# Shaping a minibinder against a DinB family protein

The target is a DinB family protein from Acidobacteriota, or possibly one domain of it. The site spans several helices and their connecting loops, mixing hydrophobic side chains with charged ones.

Target sequence: MKAESASENIAKEDLLKDLLLLVHETFEGSPEDGSAYLDRGTGVFSTVSGLGSGEVSADLNGTSIVAHVEHLKFYLDRLVEFIEGRTEPVNWDQSWLIDTVDDQEWEVLKAGLRKSYENVLRCFAEVPVWDQDKIGEAMAIIAHSAYHLGAIRQMAKAVRPQDKGKRQD

Starting binder, 79 residues: SEKVIELFKELIKEFEDEDEEQYKILTDMLARLENESDPKSSKRLLIFILYAFRDNFSDEYPEYKELFEEMLEEVAKSS

Predicted starting complex, target first:
């Protein structure tokens, strides 16, 4: 008989599997039969790919969707740096520099966000020893990404009727 | 300034053989910056270019990382 509650260790492989599963779902969306927490079609990439530069630049009470996307990307990149050994402070004000984009800038930011996400996946897979700080930083990446996904999805509801009415004629 | 533009042109060449997609993007954005007369659009283009250099040059050229972060901080203060 084995006492499941008596285990005081987590296998590295199990931790990594769940970190990757949650990051993947947050960005790529839930698998067909295995959602951890998202409704289908509600991941970051499907959400932003449906929005044009005008929609993401719309001012919603002093912020915009694209400001949150920039901040999300900045956070991913800086926390990967922390996991990889950065000790210098981060100037978090630099994560909020963009609040509007044109079409080319929007495509660049979306491509950059995907590159940042892929870098998170690489980073997690390459960590040789998961100490408490790295575990905390990986969990923060997931929580922060889900937080901003939720914000972006609510803002998208505010702009989508405008887009649907445009040129529907 | 013209000196900053020339620095960016030299740094972009580092991407030509290593990351052709990034090289093309930065080349296009730098050309836009050189020809942009609207101050808000110029500021935004500069920020995007600086993001790309900071995020892609940090590992190879750590001395430039501090420079790019300082330039971003200065751009952030300008209206």
């Amino acid at each position: 008989m084995k006492a499941e509650s008596a285990s005081e260790n987590i296998a590295k492989e199990d931790l990594l599997k769940d970190l990757l599963l949650l990051v993947h779902e947050t960005f790529e969306g839930s698998p067909e039969d295995g959602s951890a927490y998202l409704d289908r079609g509600t991941g970051v990439f499907s959400t932003v790919s449906g929005l044009g530069s005008g929609e993401v630049s719309a001012d919603l009470n002093g912020t915009s969707i694209v400001a949150h996307v920039e901040h999300l990307k900045f956070y991913l990149d800086r926390l990967v740096e922390f996991i990889e050994g950065r000790t210098e402070p981060v100037n978090w004000d630099q994560s909020w520099l963009i609040d509007t984009v044109d079409d080319q800038e929007w495509e660049v930011l979306k491509a950059g966000l995907r590159k940042s996400y892929e870098n998170v996946l690489r980073c997690f897979a390459e960590v040789p020893v998961w100490d408490q700080d790295k575990i905390g930083e990986a969990m923060a990446i997931i929580a922060h990404s889900a937080y901003h996904l939720g914000a972006i999805r609510q803002m998208a509801k505010a702009v989508r009727p405008q887009d649907k009415g445009k040129r529907q004629d | 300034s013209e000196k900053v533009i020339e620095l960016f042109k030299e740094l972009i060449k580092e991407f030509e053989d290593e990351d052709e997609e990034q090289y093309k993007i930065l080349t296009d954005m730098l050309a836009r910056l050189e020809n942009e007369s609207d101050p808000k659009s110029s500021k935004r283009l500069l920020i995007f270019i600086l993001y790309a250099f900071r995020d892609n040059f940090s590992d190879e050229y750590p001395e430039y990382k501090e420079l790019f972060e300082e330039m971003l901080e200065e751009v952030a203060k300008s209206s």

Every structure and binding outcome here is a prediction, with no experimental measurement behind it. Each trial makes one or more swaps in the parent, the best design so far, which is replaced only when a variant improves on it.

## Helix 3 and the target's loop

Can I47A, in the binder's third helix, do the job with a smaller side chain? The swap is predicted to weaken binding. Isoleucine rests against the target's loop residues L97 and I98, while alanine reaches only L97, probably leaving this hydrophobic patch underfilled.

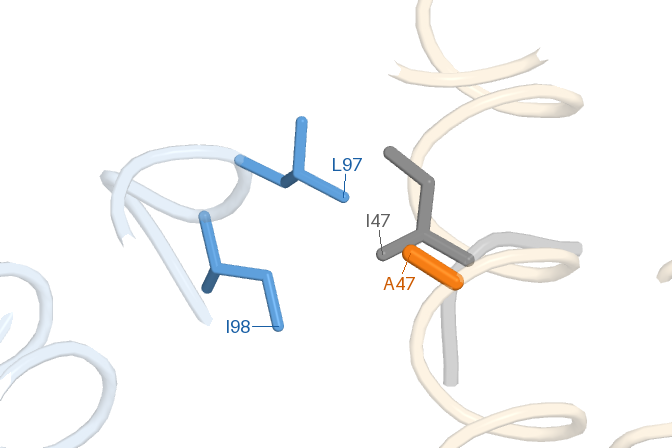
I47A beside target L97 and I98, with the old side chain gray, the new one orange and target residues blue. In every panel, a dashed line is a polar contact in that particular model; the description keeps to bonds found in a majority of the models.

What does L45R do in the same helix? The modelled interface deteriorates. Leucine only grazes target E105, whereas arginine forms a salt bridge with it and hydrogen bonds to target T100. However, the binder shifts, and its R44 stops packing against target I98 and E105. The new polar contacts may not repay that rearrangement.

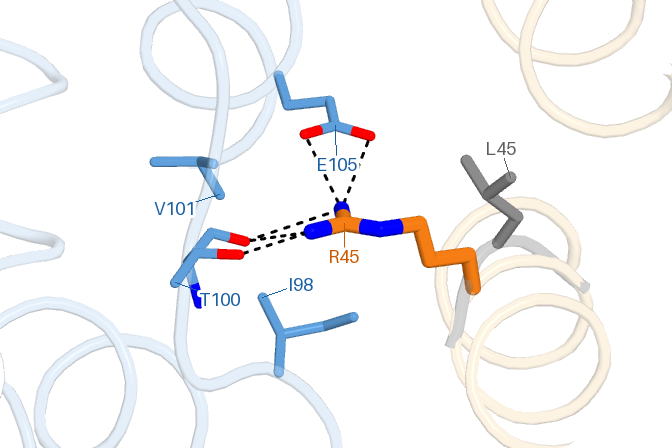
L45R near target I98, T100, V101 and E105, with the old binder overlaid on the new pose.

How about the opposite charge, L45D? This too is predicted to weaken binding. Aspartate sits close to the negative E105 of the target, and binder Y51 loses its hydrogen bond to the backbone of target Q94. Repulsion may contribute, but since both charges fare worse, leucine's hydrophobic character may be what helps seat this helix.

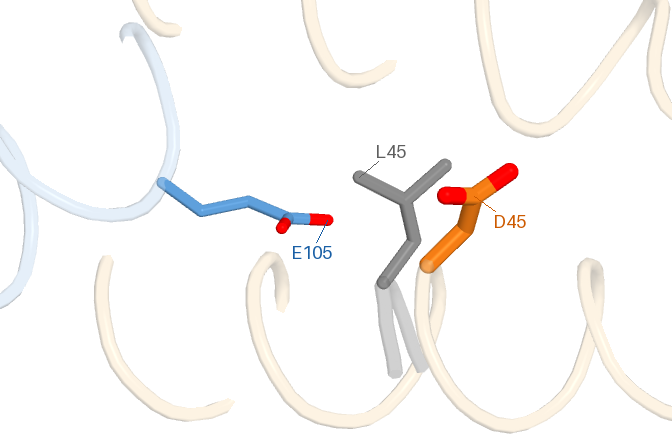
L45D next to target E105.

## The charged edge and the interface core

Does K65R, in helix 4, make a difference? It is predicted to strengthen binding, and becomes the parent. Arginine keeps lysine's salt bridge to target E81 and also packs against that residue, though it remains near the positive R86 of the target. Its broad, flat guanidinium group may offer a little more contact surface.

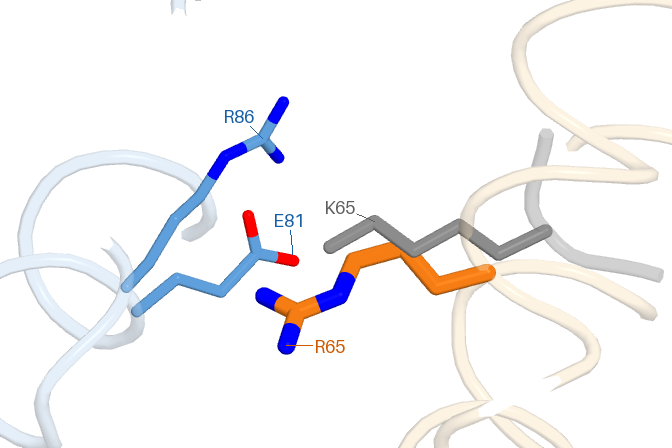
K65R with target E81 and R86.

What happens with F48I, back in helix 3? The modelled interface improves, so this swap is carried forward too. Isoleucine gives up phenylalanine's contact with target V101 but retains I98, E105, V108 and L109. Meanwhile, binder Y51 gains packing against target K73, F74 and I98, suggesting that the smaller hydrophobic side chain lets the helix settle more snugly.

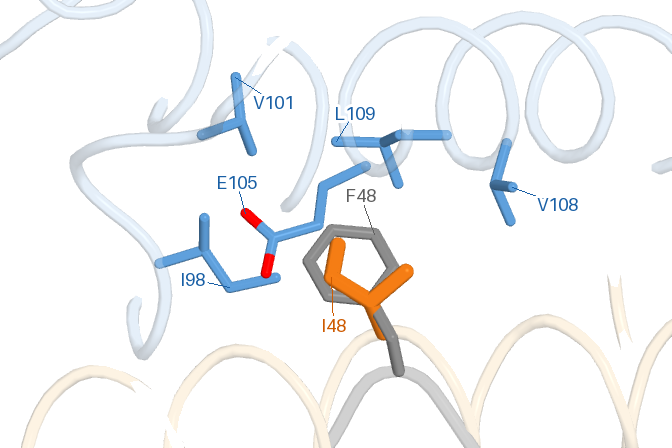
F48I among target I98, V101, E105, V108 and L109.

How does Y51R fare, one turn along? Predicted binding weakens. Tyrosine hydrogen bonds to target E70 and packs against E70, K73, F74 and I98. Arginine makes a salt bridge with E70 and a hydrogen bond to the backbone of target Q94, but of those packing partners it keeps only E70. The ring's wide coverage seems worth more than the charge pair.

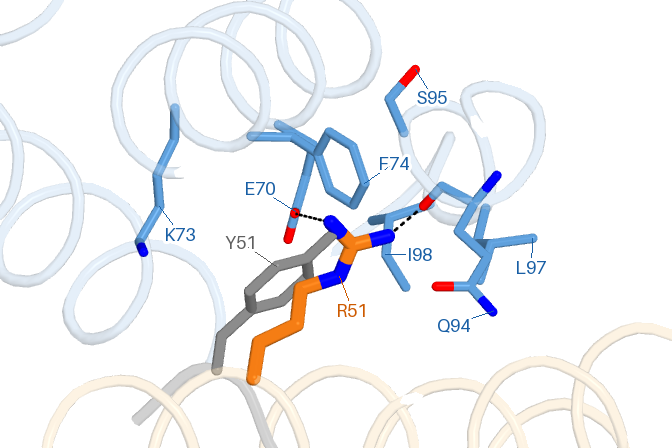
Y51R with target E70, K73, F74, Q94, S95, L97 and I98.

What if R65K restores the original lysine? The modelled interface scarcely changes in quality, and arginine stays. In this parent, arginine packs against target E81 and R86 and forms salt bridges with E81 and E88, while lysine merely brushes E81. The contacts don't explain the tie, which suggests that arginine's earlier advantage depends on the surrounding design.

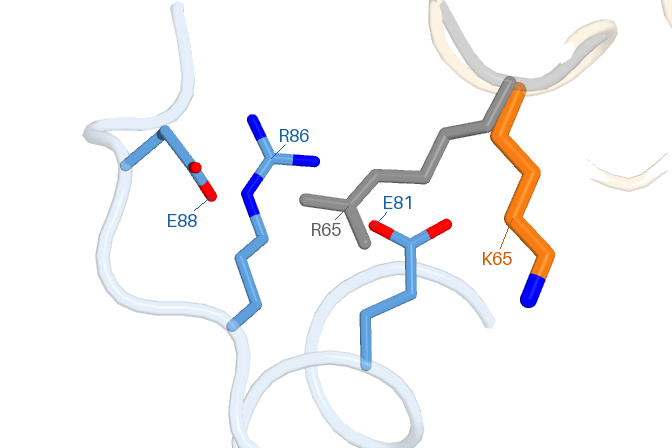
R65K near target E81, R86 and E88.

Does side-chain shape matter in I47L? Predicted binding holds steady, leaving the parent in place. Leucine covers target L97 and I98 just as isoleucine does. Taken with the alanine result, this points to a need for hydrophobic bulk, with some freedom in branching.

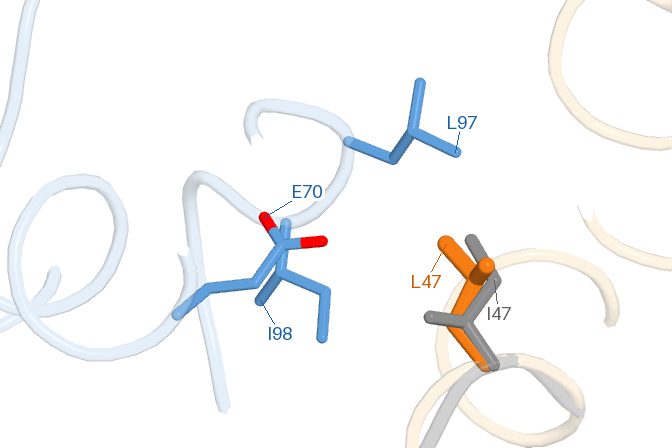
I47L with target E70, L97 and I98.

## Along helix 4

What comes of pairing E73L+A76W? The modelled interface is neither better nor worse, and the pair is not kept. The original binder residues only skim target Q94 and L97, respectively. Leucine now packs on Q94, and tryptophan spreads across target N91, D93, Q94 and L97. Binder Y51 loses touch with target F74 and I98, however, so gains at the rim may be offset in the center.

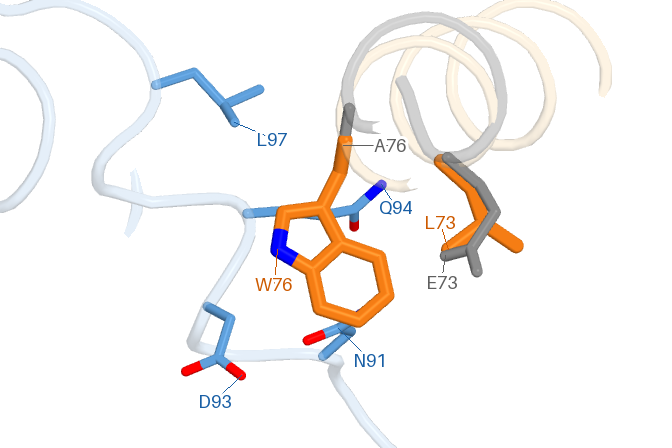
E73L+A76W beside target N91, D93, Q94 and L97.

And the more modest A76V? Binding is predicted to stay about level, so alanine remains. Valine turns a glancing touch on target L97 into proper packing, but extra contact at this edge apparently adds little.

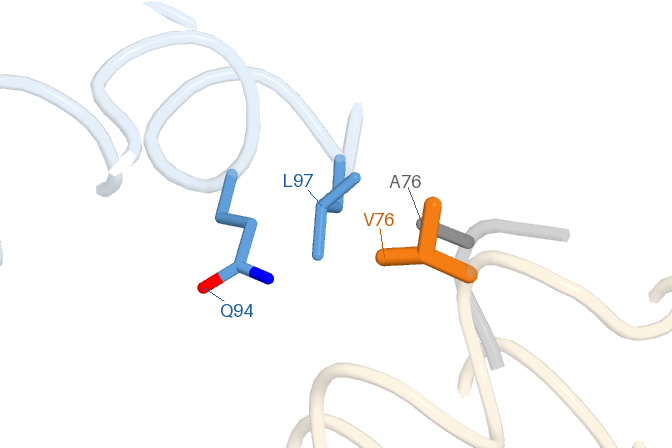
A76V near target Q94 and L97.

What is the effect of F68M? There is no clear change in predicted binding, and the parent stands. Phenylalanine hardly reaches target R78, and methionine makes no lasting contact with the target. Either hydrophobic residue seems adequate at this peripheral position.

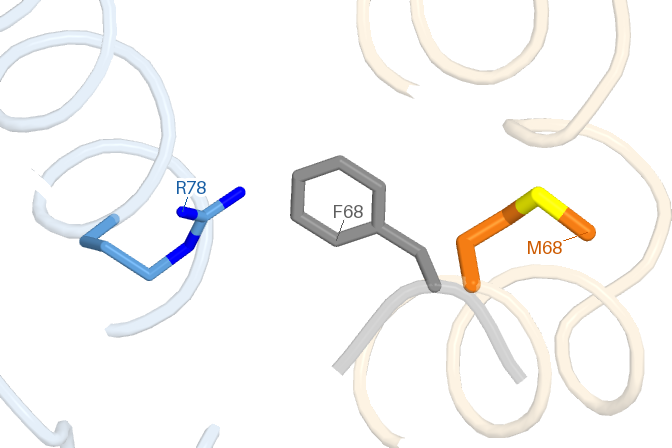
F68M near target R78.

Does adding a ring with L72F matter? The modelled interface comes out much the same, so leucine is retained. Phenylalanine preserves leucine's contacts with target Q94 and L97 and extends to F74. There appears to be room for an aromatic group, without any evident reward.

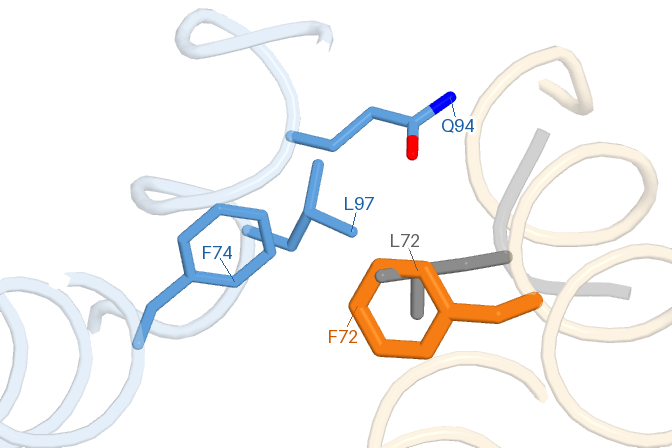
L72F with target F74, Q94 and L97.

What about shortening an acidic side chain with E69D? Predicted binding is essentially unchanged, and the swap is set aside. Both residues form a salt bridge with target R86, though aspartate avoids glutamate's close approach to the negative E81 of the target. The shared charge may count for more than length.

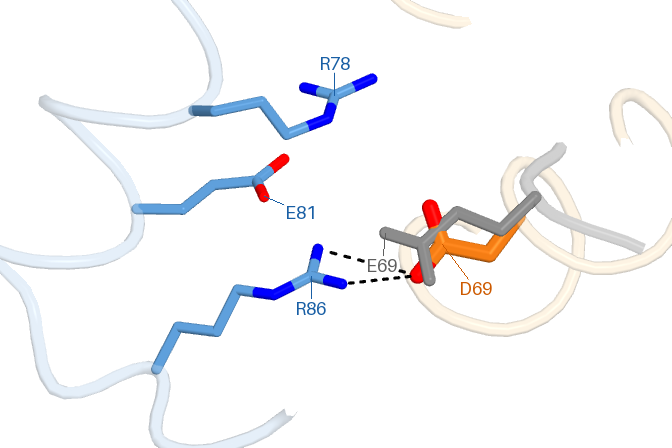
E69D among target R78, E81 and R86.

## Around the target's R78

How does the binder respond to E14R+R54Y, in helices 1 and 3? The pair is predicted to strengthen binding and joins the parent. Binder position 14 has no stable target contact before or after. At 54, arginine forms a salt bridge with target E81 but lies near the like-charged R78. Tyrosine removes that repulsion, packs against target D77 and R78, and hydrogen bonds to R78 and E81.

New salt bridges also link binder D59, R65 and E69 to target R122, E84 and R78, respectively. The contacts make tyrosine a plausible cause, but neither swap is tested alone, so the credit belongs to the pair.

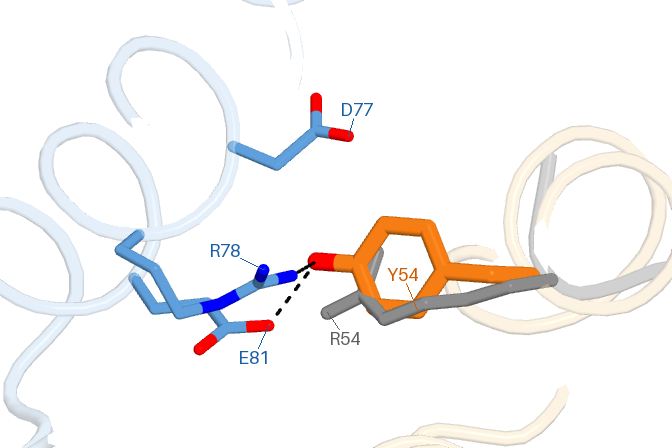
R54Y with target D77, R78 and E81.

What does an added hydroxyl do in F68Y? The modelled interface deteriorates. Where phenylalanine just brushes target R78, tyrosine hydrogen bonds to it. Yet binder Y54 stops packing on R78, Y51 loses target F74, and D59 loses its salt bridge to target R122. The new bond may come at the expense of a better arrangement nearby.

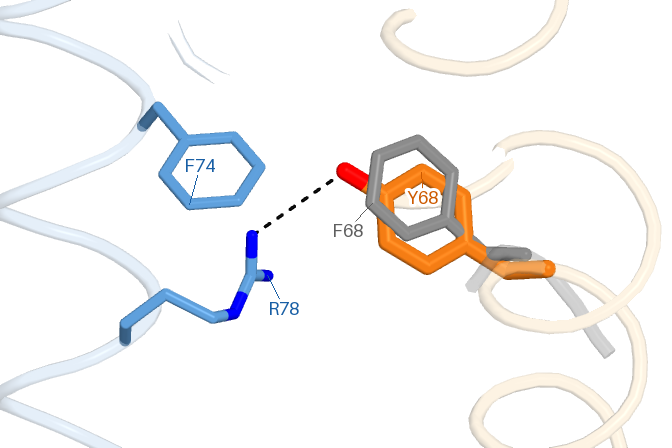
F68Y beside target F74 and R78.

## The hydrophobic patch and helix 2

Does I47A behave differently in the current parent? Again, it is predicted to weaken binding. This time alanine keeps target I98 and loses L97, and binder I48 no longer reaches target L109. In both backgrounds, a methyl group seems too small to span the loop's hydrophobic pair.

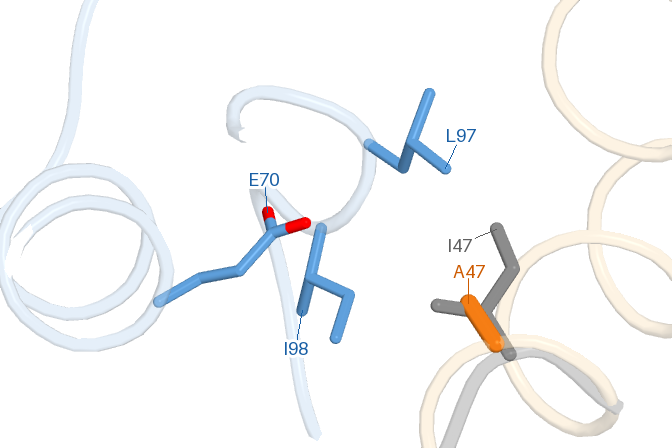
I47A with target E70, L97 and I98.

What about I47A+S78I, which also alters the binder's tail? The modelled interface is worse than the parent's. Binder position 78 stays clear of the target as either serine or isoleucine, while A47 again gives up target L97. The result resembles I47A alone, with no sign of rescue.

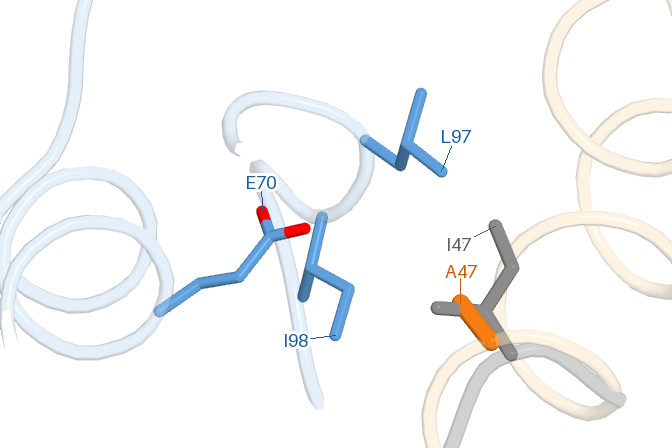
I47A near target E70, L97 and I98.

How does M29F+I47A turn out, bringing in helix 2? Predicted binding weakens here as well. Phenylalanine adds target E105 to methionine's contacts with Q104 and V108, but A47 loses target L97 and binder I48 loses target V108 and L109. Because I47A is harmful by itself in these predictions, the value of M29F remains unknown.

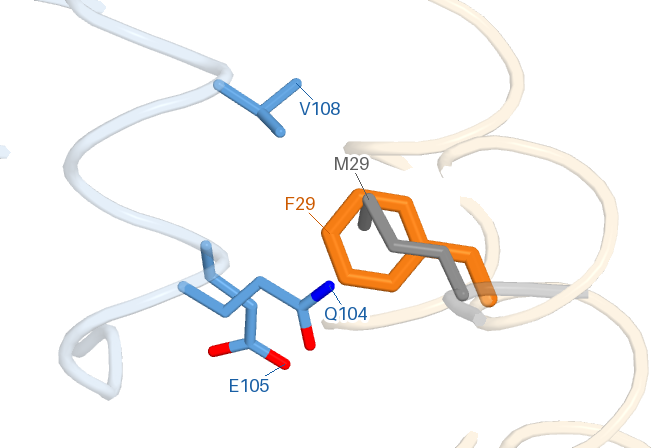
M29F against target Q104, E105 and V108.

## What the target wants

The best design carries E14R+F48I+R54Y+K65R. It is predicted to bind far more strongly than the starting binder, and its interface is modelled with confidence.

Final binder: SEKVIELFKELIKRFEDEDEEQYKILTDMLARLENESDPKSSKRLLIIILYAFYDNFSDEYPEYRELFEEMLEEVAKSS

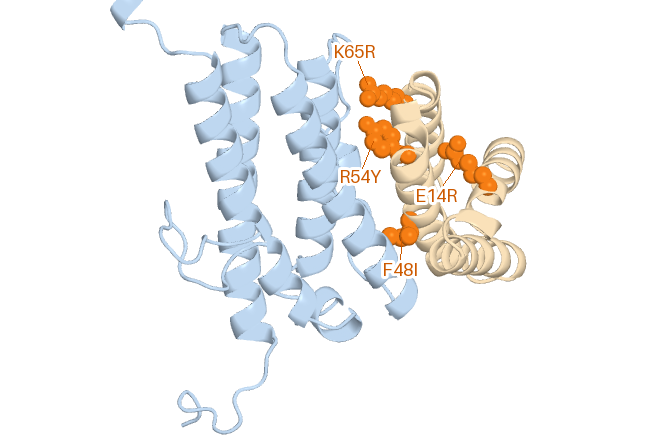
The final complex, with the target pale blue, the binder pale orange and side chains that differ from the start as orange spheres.

The predictions favor a well-fitted core on the binder's third helix. Position 47 needs a full-sized hydrophobic residue, isoleucine or leucine, across target L97 and I98. At 48, isoleucine suits the surface formed by target I98, V108 and L109 better than phenylalanine. Position 51 favors tyrosine against target E70, K73 and F74. Tyrosine at 54 fits alongside target D77, R78 and E81, although its support comes only together with E14R.

Charge pairs border this core in the model. Binder R32 and R44 meet target E105, and D55 and D59 meet target K73 and R122, though none of these binder positions is varied. Position 65 faces target E81 and E84, with a context-dependent preference for arginine, while either acid at 69 pairs with target R86.

The predictions argue against alanine at binder position 47, either charge at 45, arginine at 51 and tyrosine at 68. Extra bulk at 72 or 76 brings no clear benefit. On this target, a new salt bridge or hydrogen bond appears to be a poor trade when it costs the packing already in place.